# Mutations at the interface of a nanobody and a bacteriocin immunity protein

The target is a bacteriocin immunity protein from Lacticaseibacillus.

Target sequence: MKRKESVLSQLPALIADPTTTGPELEILKHAEERRQKGNNEEGIAYEIRTGLQPLAIGQKLSPKVVDFLTQVASQYLGMGNRGNIIF

Starting nanobody (VHH), numbered sequentially along the chain: EVQLVESGGGLVQPGGSLTLSCAASGSISSIDAMAWYRQAPGKKRELVAGIFNDGMKVYMDSVKGRFTISRDNAKNSVYLQMNSLRAEDTAVYYCTARILLRGTDGYEPYWGQGTLVTVSS

Predicted starting complex, target first:
Amino acid sequence: MKRKESVLSQLPALIADPTTTGPELEILKHAEERRQKGNNEEGIAYEIRTGLQPLAIGQKLSPKVVDFLTQVASQYLGMGNRGNIIF
Amino acid sequence: EVQLVESGGGLVQPGGSLTLSCAASGSISSIDAMAWYRQAPGKKRELVAGIFNDGMKVYMDSVKGRFTISRDNAKNSVYLQMNSLRAEDTAVYYCTARILLRGTDGYEPYWGQGTLVTVSS
Repeated sequence: MKRKESVLSQLPALIADPTTTGPELEILKHAEERRQKGNNEEGIAYEIRTGLQPLAIGQKLSPKVVDFLTQVASQYLGMGNRGNIIF
Repeated sequence: EVQLVESGGGLVQPGGSLTLSCAASGSISSIDAMAWYRQAPGKKRELVAGIFNDGMKVYMDSVKGRFTISRDNAKNSVYLQMNSLRAEDTAVYYCTARILLRGTDGYEPYWGQGTLVTVSS
């Protein structure tokens, strides 16, 4: 039985979306590079939050990336209740 | 004006192979990324694979190990080698690219018209 897919599995589609450009793209591409290398997902999630949060505050994120950031925050904050995630 | 033209679609048996090609033409300054999307009847368009100008590649999980994306920058072309095809791979496949045109100040998205792949059981 397969495990539930990580929110990070959306990264390929976000960075390949032809409308994703600018600083958000560079942050997301780096996160996907780390994911392809098998790096720790919780560490990748913190990188995403840290990089994208200033852009979200400045209202510089596209709507789909805002939705993605919300999901990342929800899954990795909520996972503290289900067990610790290595950061 | 920019055109993305797909080719290589067709009818194939399960377990078979196809190679899709897409060429971009027009007054192109550079192409940041090229990708393949697909849309099956009644479903939303979904990413299949993408390749960036730095050589990074991405794939949807269900095609990893079966599909290979590549590009020829000299020809502004992207290819999708599809092996071990399954009925669920049946869809219209669309080429897309982020293109900077000569005389413009930003990358814009472009889409091809699509090529049909049918995998008959």

Every structure and every effect on binding described here comes from computation, not from experiment.

## CDR2 and CDR3 side chains

Trial 1, M56->I/T104->S/E108->Y, gives a large predicted loss against the starting design, which remains the incumbent. M56 in the binder's CDR2 lies against target helix residues E32 and E33, whereas the two CDR3 residues have no stable partner. The variant cannot be placed reliably on the target, and no single mutation can be blamed.

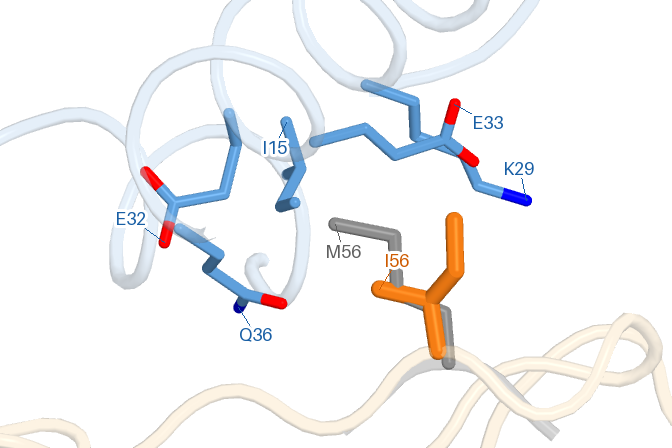
M56->I overlaid on the earlier pose, with the old side chain gray, the new one orange and target I15, K29, E32, E33 and Q36 blue. Only one of the repeated predictions is pictured each time, with dashes for its possible hydrogen bonds; some don't hold up in repeat predictions, and the text doesn't count them.

In trial 2, Y59->K in CDR2 brings a large predicted loss. The tyrosine makes no lasting contact with the target, yet with lysine the binding mode becomes uncertain. The contacts do not explain this.

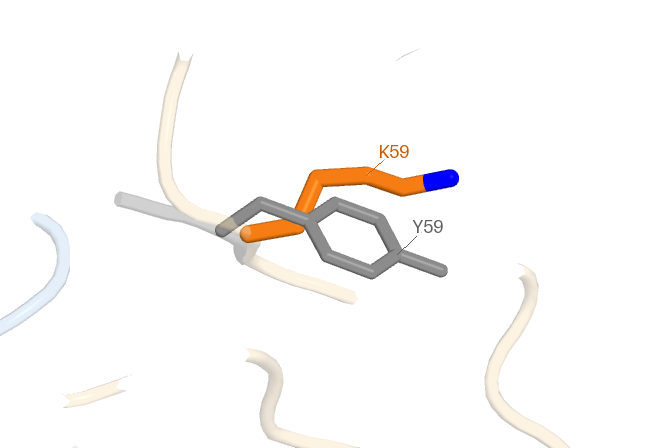
Y59->K, with no target residue near enough to draw.

Trial 3 combines F52->Y/K57->I/R98->G, and the predicted loss is large. In the incumbent's CDR2, F52 rests on target I15 and K29, and the K57 backbone hydrogen-bonds to target Q36. R98 in CDR3 hydrogen-bonds to the target backbone at I15, D17 and T20. Glycine cannot replace those bonds, which may be one reason the variant has no dependable pose.

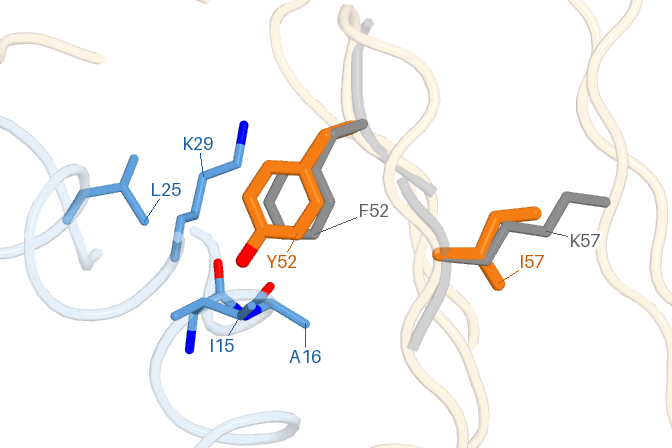
F52->Y/K57->I overlaid on the earlier pose, beside target I15, A16, L25 and K29.

## CDR1 and target A16

Trial 4 tests A33->L in CDR1 and yields a large predicted gain. Alanine has no consistent partner, while leucine reaches A16 at the end of a target helix. Framework Y37 also gains packing and a hydrogen bond with target A16, and binder M56 now touches target K29. The longer nonpolar side chain probably fills space that alanine leaves open. This variant becomes the incumbent.

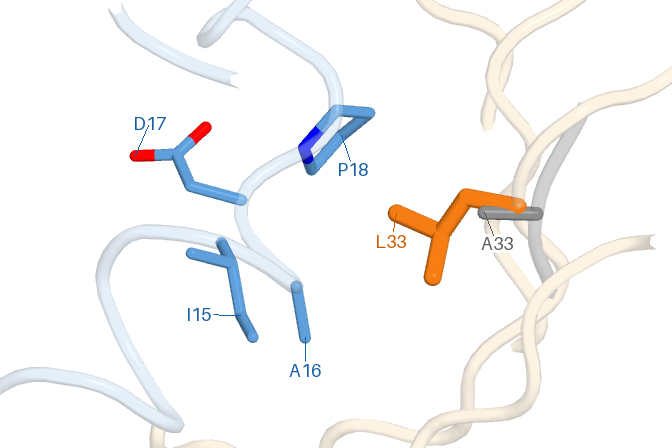
A33->L with target I15, A16, D17 and P18.

## CDR3 and the target loop around P18

With Y107->F in CDR3, trial 5 leaves predicted binding essentially unchanged. Either ring only grazes target T21, so the hydroxyl appears to contribute little. The incumbent keeps its tyrosine.

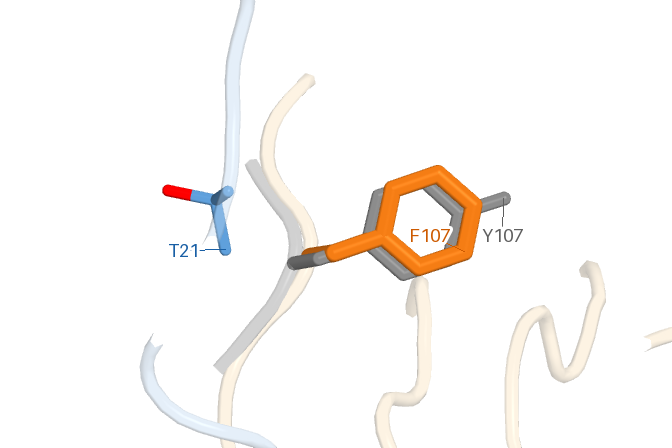
Y107->F beside target T21.

Trial 6, Y107->G, results in a predicted loss. The pose shifts, the glycine forms a main-chain hydrogen bond with target P18, and framework D61 pairs with target R35. However, binder T96 and R98 lose their packing against target P18, as does binder Y37 against target A16. The new polar contacts apparently do not make up for the lost packing.

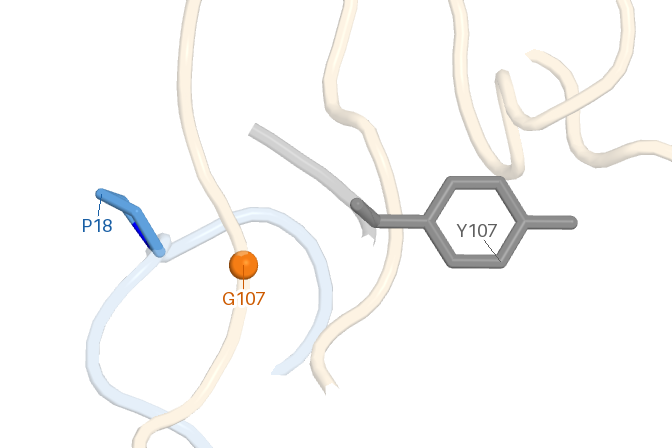
Y107->G near target P18, with the old binder overlaid on the new pose.

R98->H, in trial 7, produces a large predicted loss. The arginine bonds to the target backbone at I15, D17 and T20 and lies against target P18, T21 and L25. With histidine, no reliable complex emerges. The shorter side chain probably lacks the reach and the array of donors needed to engage these backbone carbonyls.

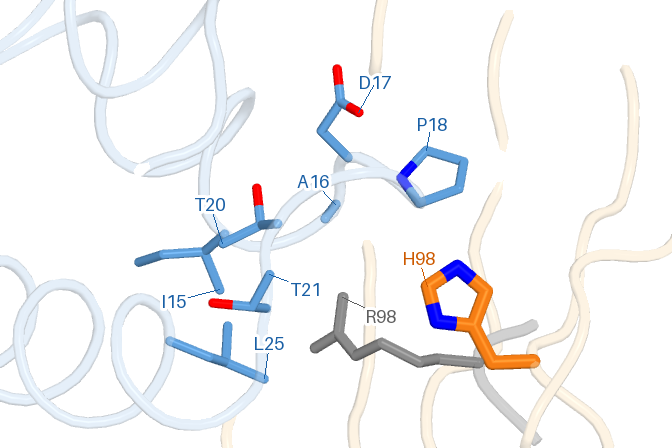
R98->H among target I15, A16, D17, P18, T20, T21 and L25.

## The target helices and the loop between them

Trial 8 introduces L33->F/F52->D/T96->A, for a predicted loss. F33 covers target I15 as well as A16. D52 gives up aromatic packing for a salt bridge to target K29, but binder D54 loses its own bridge to that lysine. A96 no longer reaches target P18, and binder D61 pairs with target R35. Trading packing for a relocated salt bridge may be the cost, although the mutations are not tested separately.

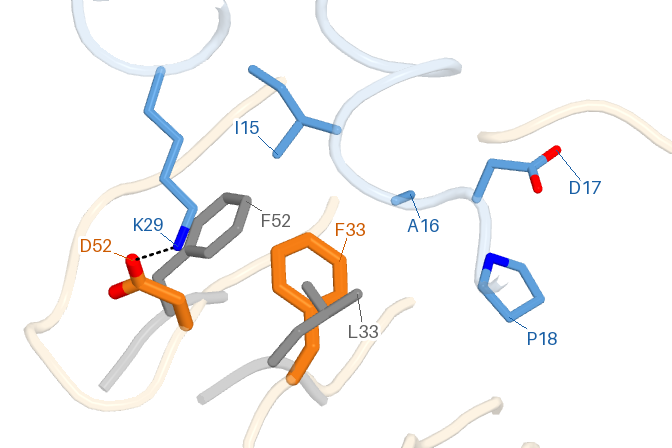
L33->F/F52->D with target I15, A16, D17, P18 and K29.

Trial 9 introduces V58->I/L100->A/P109->A, and a predicted gain makes it the incumbent. In CDR2, I58 keeps valine's contact with target P12 while offering more nonpolar surface. In CDR3, position 100 has no stable contact before or after, and A109 retains target P18 but releases T19.

Elsewhere, binder F52 gains target L25, binder D61 forms a salt bridge with target R35, and binder D105 makes a main-chain hydrogen bond with target G22. Binder Y37 loses its hold on target A16. Removing the proline may let CDR3 settle differently, but the gain belongs to the three mutations together.

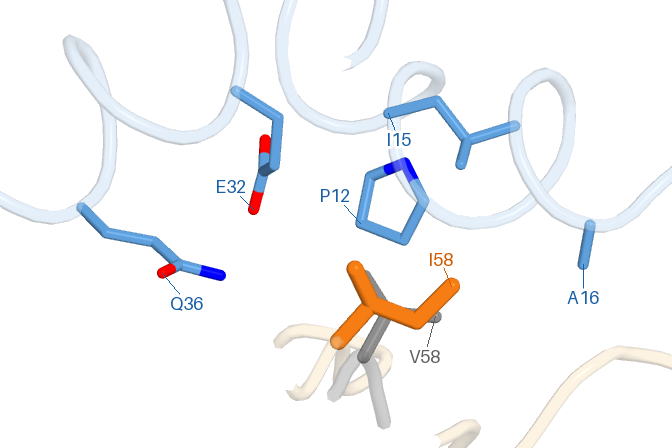
V58->I with target P12, I15, A16, E32 and Q36.

Trial 10 repeats Y107->F on the new incumbent, with no appreciable predicted change. The tyrosine now lies against target P18, T21, G22 and L25, and phenylalanine keeps these contacts and adds T20. Even in this closer fit the hydroxyl seems dispensable. The mutation is not carried forward.

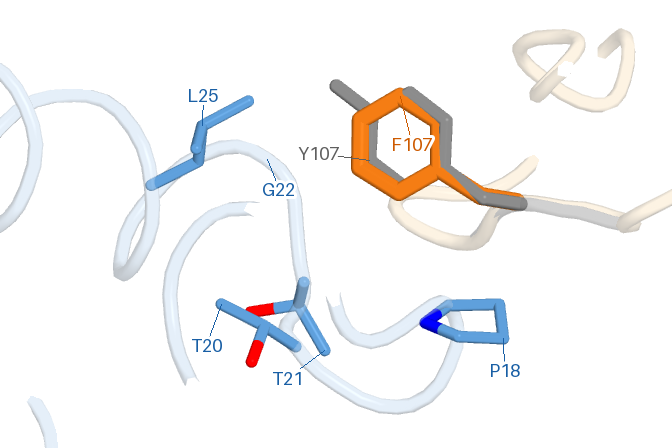
Y107->F with target P18, T20, T21, G22 and L25.

For F52->W/D105->Y/A109->I, trial 11 shows a large predicted loss. W52 holds target I15 and K29 but not L25. Y105 preserves the main-chain bond to target G22 and adds T21, while I109 still meets target P18. Binder R98 and Y107 lose packing on target P18 and T21, respectively, despite new contacts elsewhere. The bulkier side chains may displace their neighbours, though their separate effects are unknown.

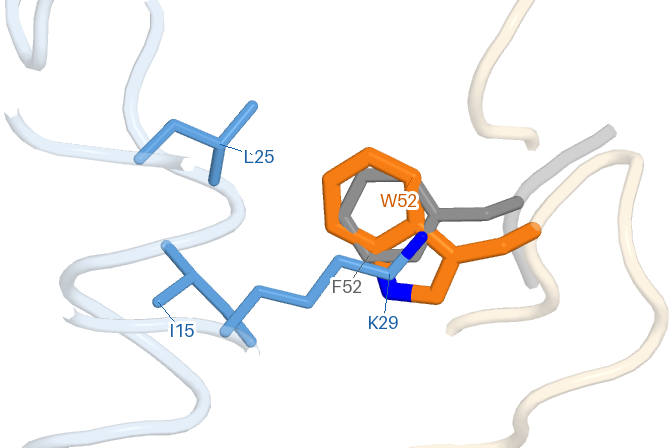
F52->W beside target I15, L25 and K29.

Trial 12, D54->W/I58->Y/D105->W, incurs a large predicted loss. The incumbent's residues supply a salt bridge to target K29, packing on target P12, and contacts with target G22 and P23, respectively. The variant has no trustworthy placement, so crowding by the aromatic rings and removal of the charge pair are only possible explanations.

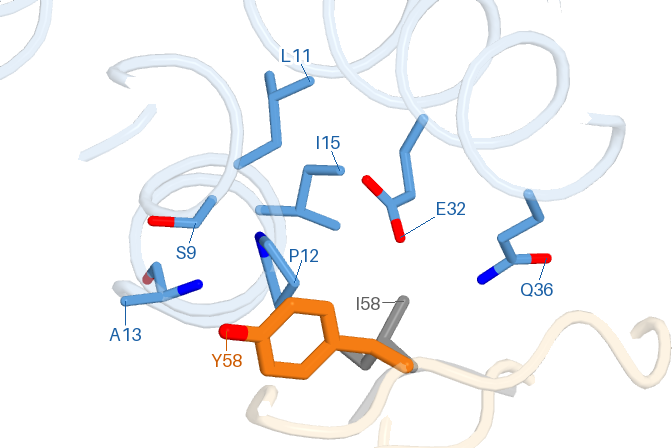
I58->Y overlaid on the earlier pose, with target residues including P12, I15, E32 and Q36.

In trial 13, D54->T/R98->L/D105->L leads to a large predicted loss, and the binder's position is left unresolved. Threonine cannot form the salt bridge to target K29, and leucine cannot donate arginine's hydrogen bond to the backbone of target I15. The result fits the sensitivity of binder position 98 in trial 7, without isolating it.

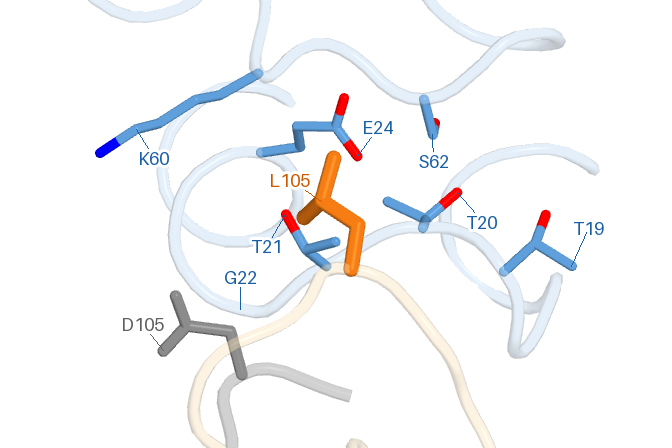
D105->L overlaid on the earlier pose, with target residues including T19, T20, T21, G22 and E24.

Trial 14 makes I99->T in CDR3 and is predicted to be neutral. Neither side chain engages the target persistently, which probably explains the tolerance right next to binder R98. The incumbent stands.

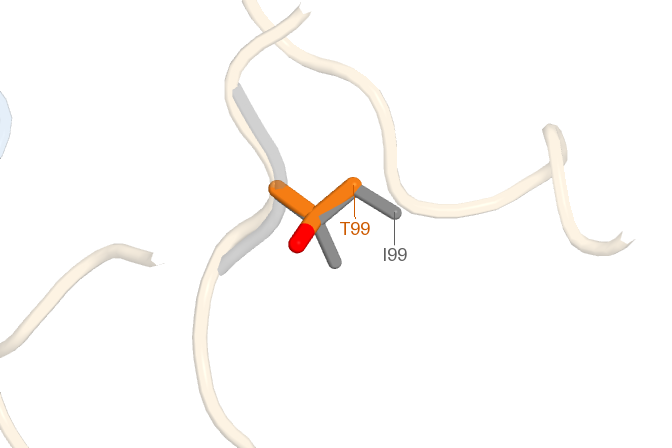
I99->T, with no target residue close enough to show.

## CDR2 and target K29

M56->Y, in trial 15, registers a predicted loss. Methionine lies along target K29, E32 and E33, whereas tyrosine hydrogen-bonds to the K29 backbone but leaves E32. The salt bridge from binder D54 to target K29 disappears, as does the bond from binder K57 to target Q36. New contacts from binder I58 and K64 do not appear to compensate. The rigid ring may fit this helix less well than flexible methionine.

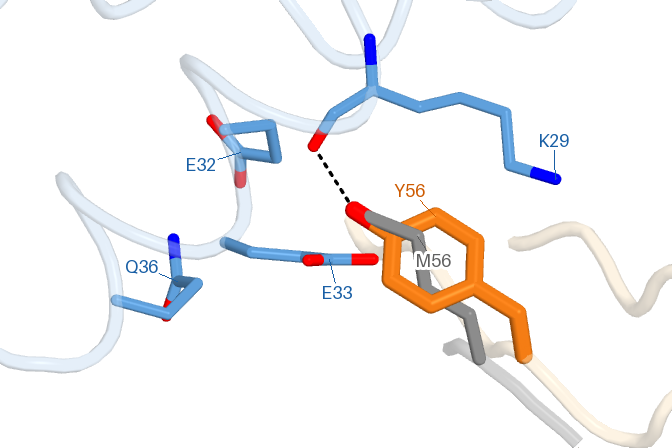
M56->Y with target K29, E32, E33 and Q36.

Trial 16 tests F52->Q, and the outcome is a large predicted loss. Glutamine touches and hydrogen-bonds to target K29 but abandons the nonpolar I15 and L25, and binder R98 loses its packing on target P18. Covering the hydrophobic patch seems to matter more than a polar bond to the lysine. The milder loss with D52 in trial 8, on an earlier incumbent, could reflect binder F33 covering target I15 there.

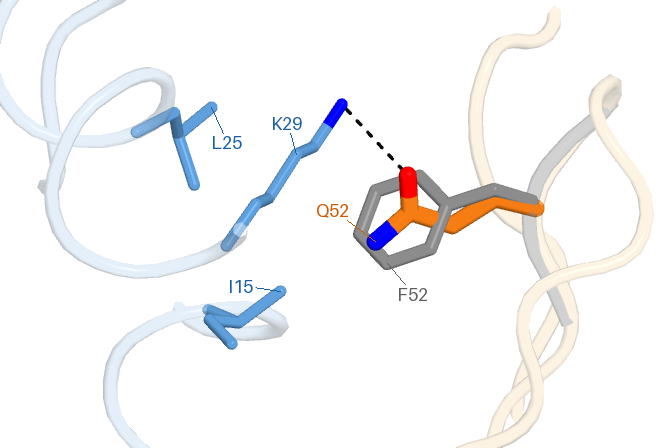
F52->Q beside target I15, L25 and K29.

## The complete interface

The best design is that of trial 9. It carries A33->L/V58->I/L100->A/P109->A and shows a large predicted gain over the start, with a confidently modelled interface.

Final sequence: EVQLVESGGGLVQPGGSLTLSCAASGSISSIDLMAWYRQAPGKKRELVAGIFNDGMKIYMDSVKGRFTISRDNAKNSVYLQMNSLRAEDTAVYYCTARIALRGTDGYEAYWGQGTLVTVSS

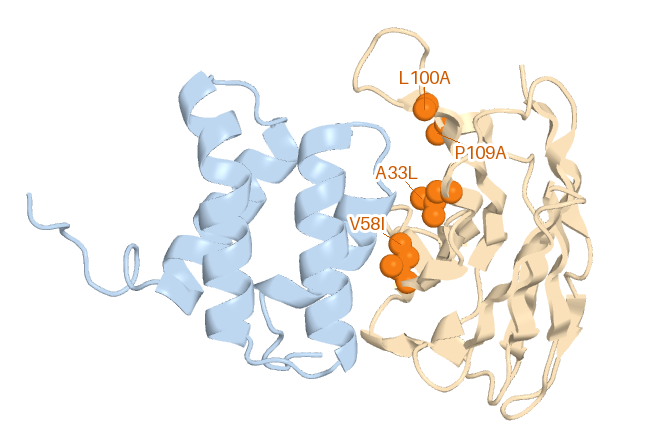
The final complex, with the target pale blue, the binder pale orange and side chains that differ from the start as orange spheres.

The predictions favor moderately sized nonpolar side chains over target P12, I15, A16 and L25. On the binder, these are leucine at 33, the only single mutation to give a predicted gain, phenylalanine at 52, and isoleucine or valine at 58, alongside the unmutated framework L47. Toward the target stretch from K29 to Q36, the favored design offers flexible M56, a backbone hydrogen bond from K57, and acidic D54 and D61 opposite target K29 and R35.

Around the target's P18 loop, the predictions favor arginine at binder position 98 to bond with the backbone, and an aromatic ring, tyrosine or phenylalanine, at 107. The main chain of binder D105 adds a bond to target G22. Alanines at binder positions 100 and 109 are supported only in combination with I58.

The predictions argue against replacing binder R98, or placing a polar residue at 52, tyrosine at 56, lysine at 59 or glycine at 107. Several bulky substitutions at once also fare poorly, as do new hydrogen bonds obtained at the expense of existing packing.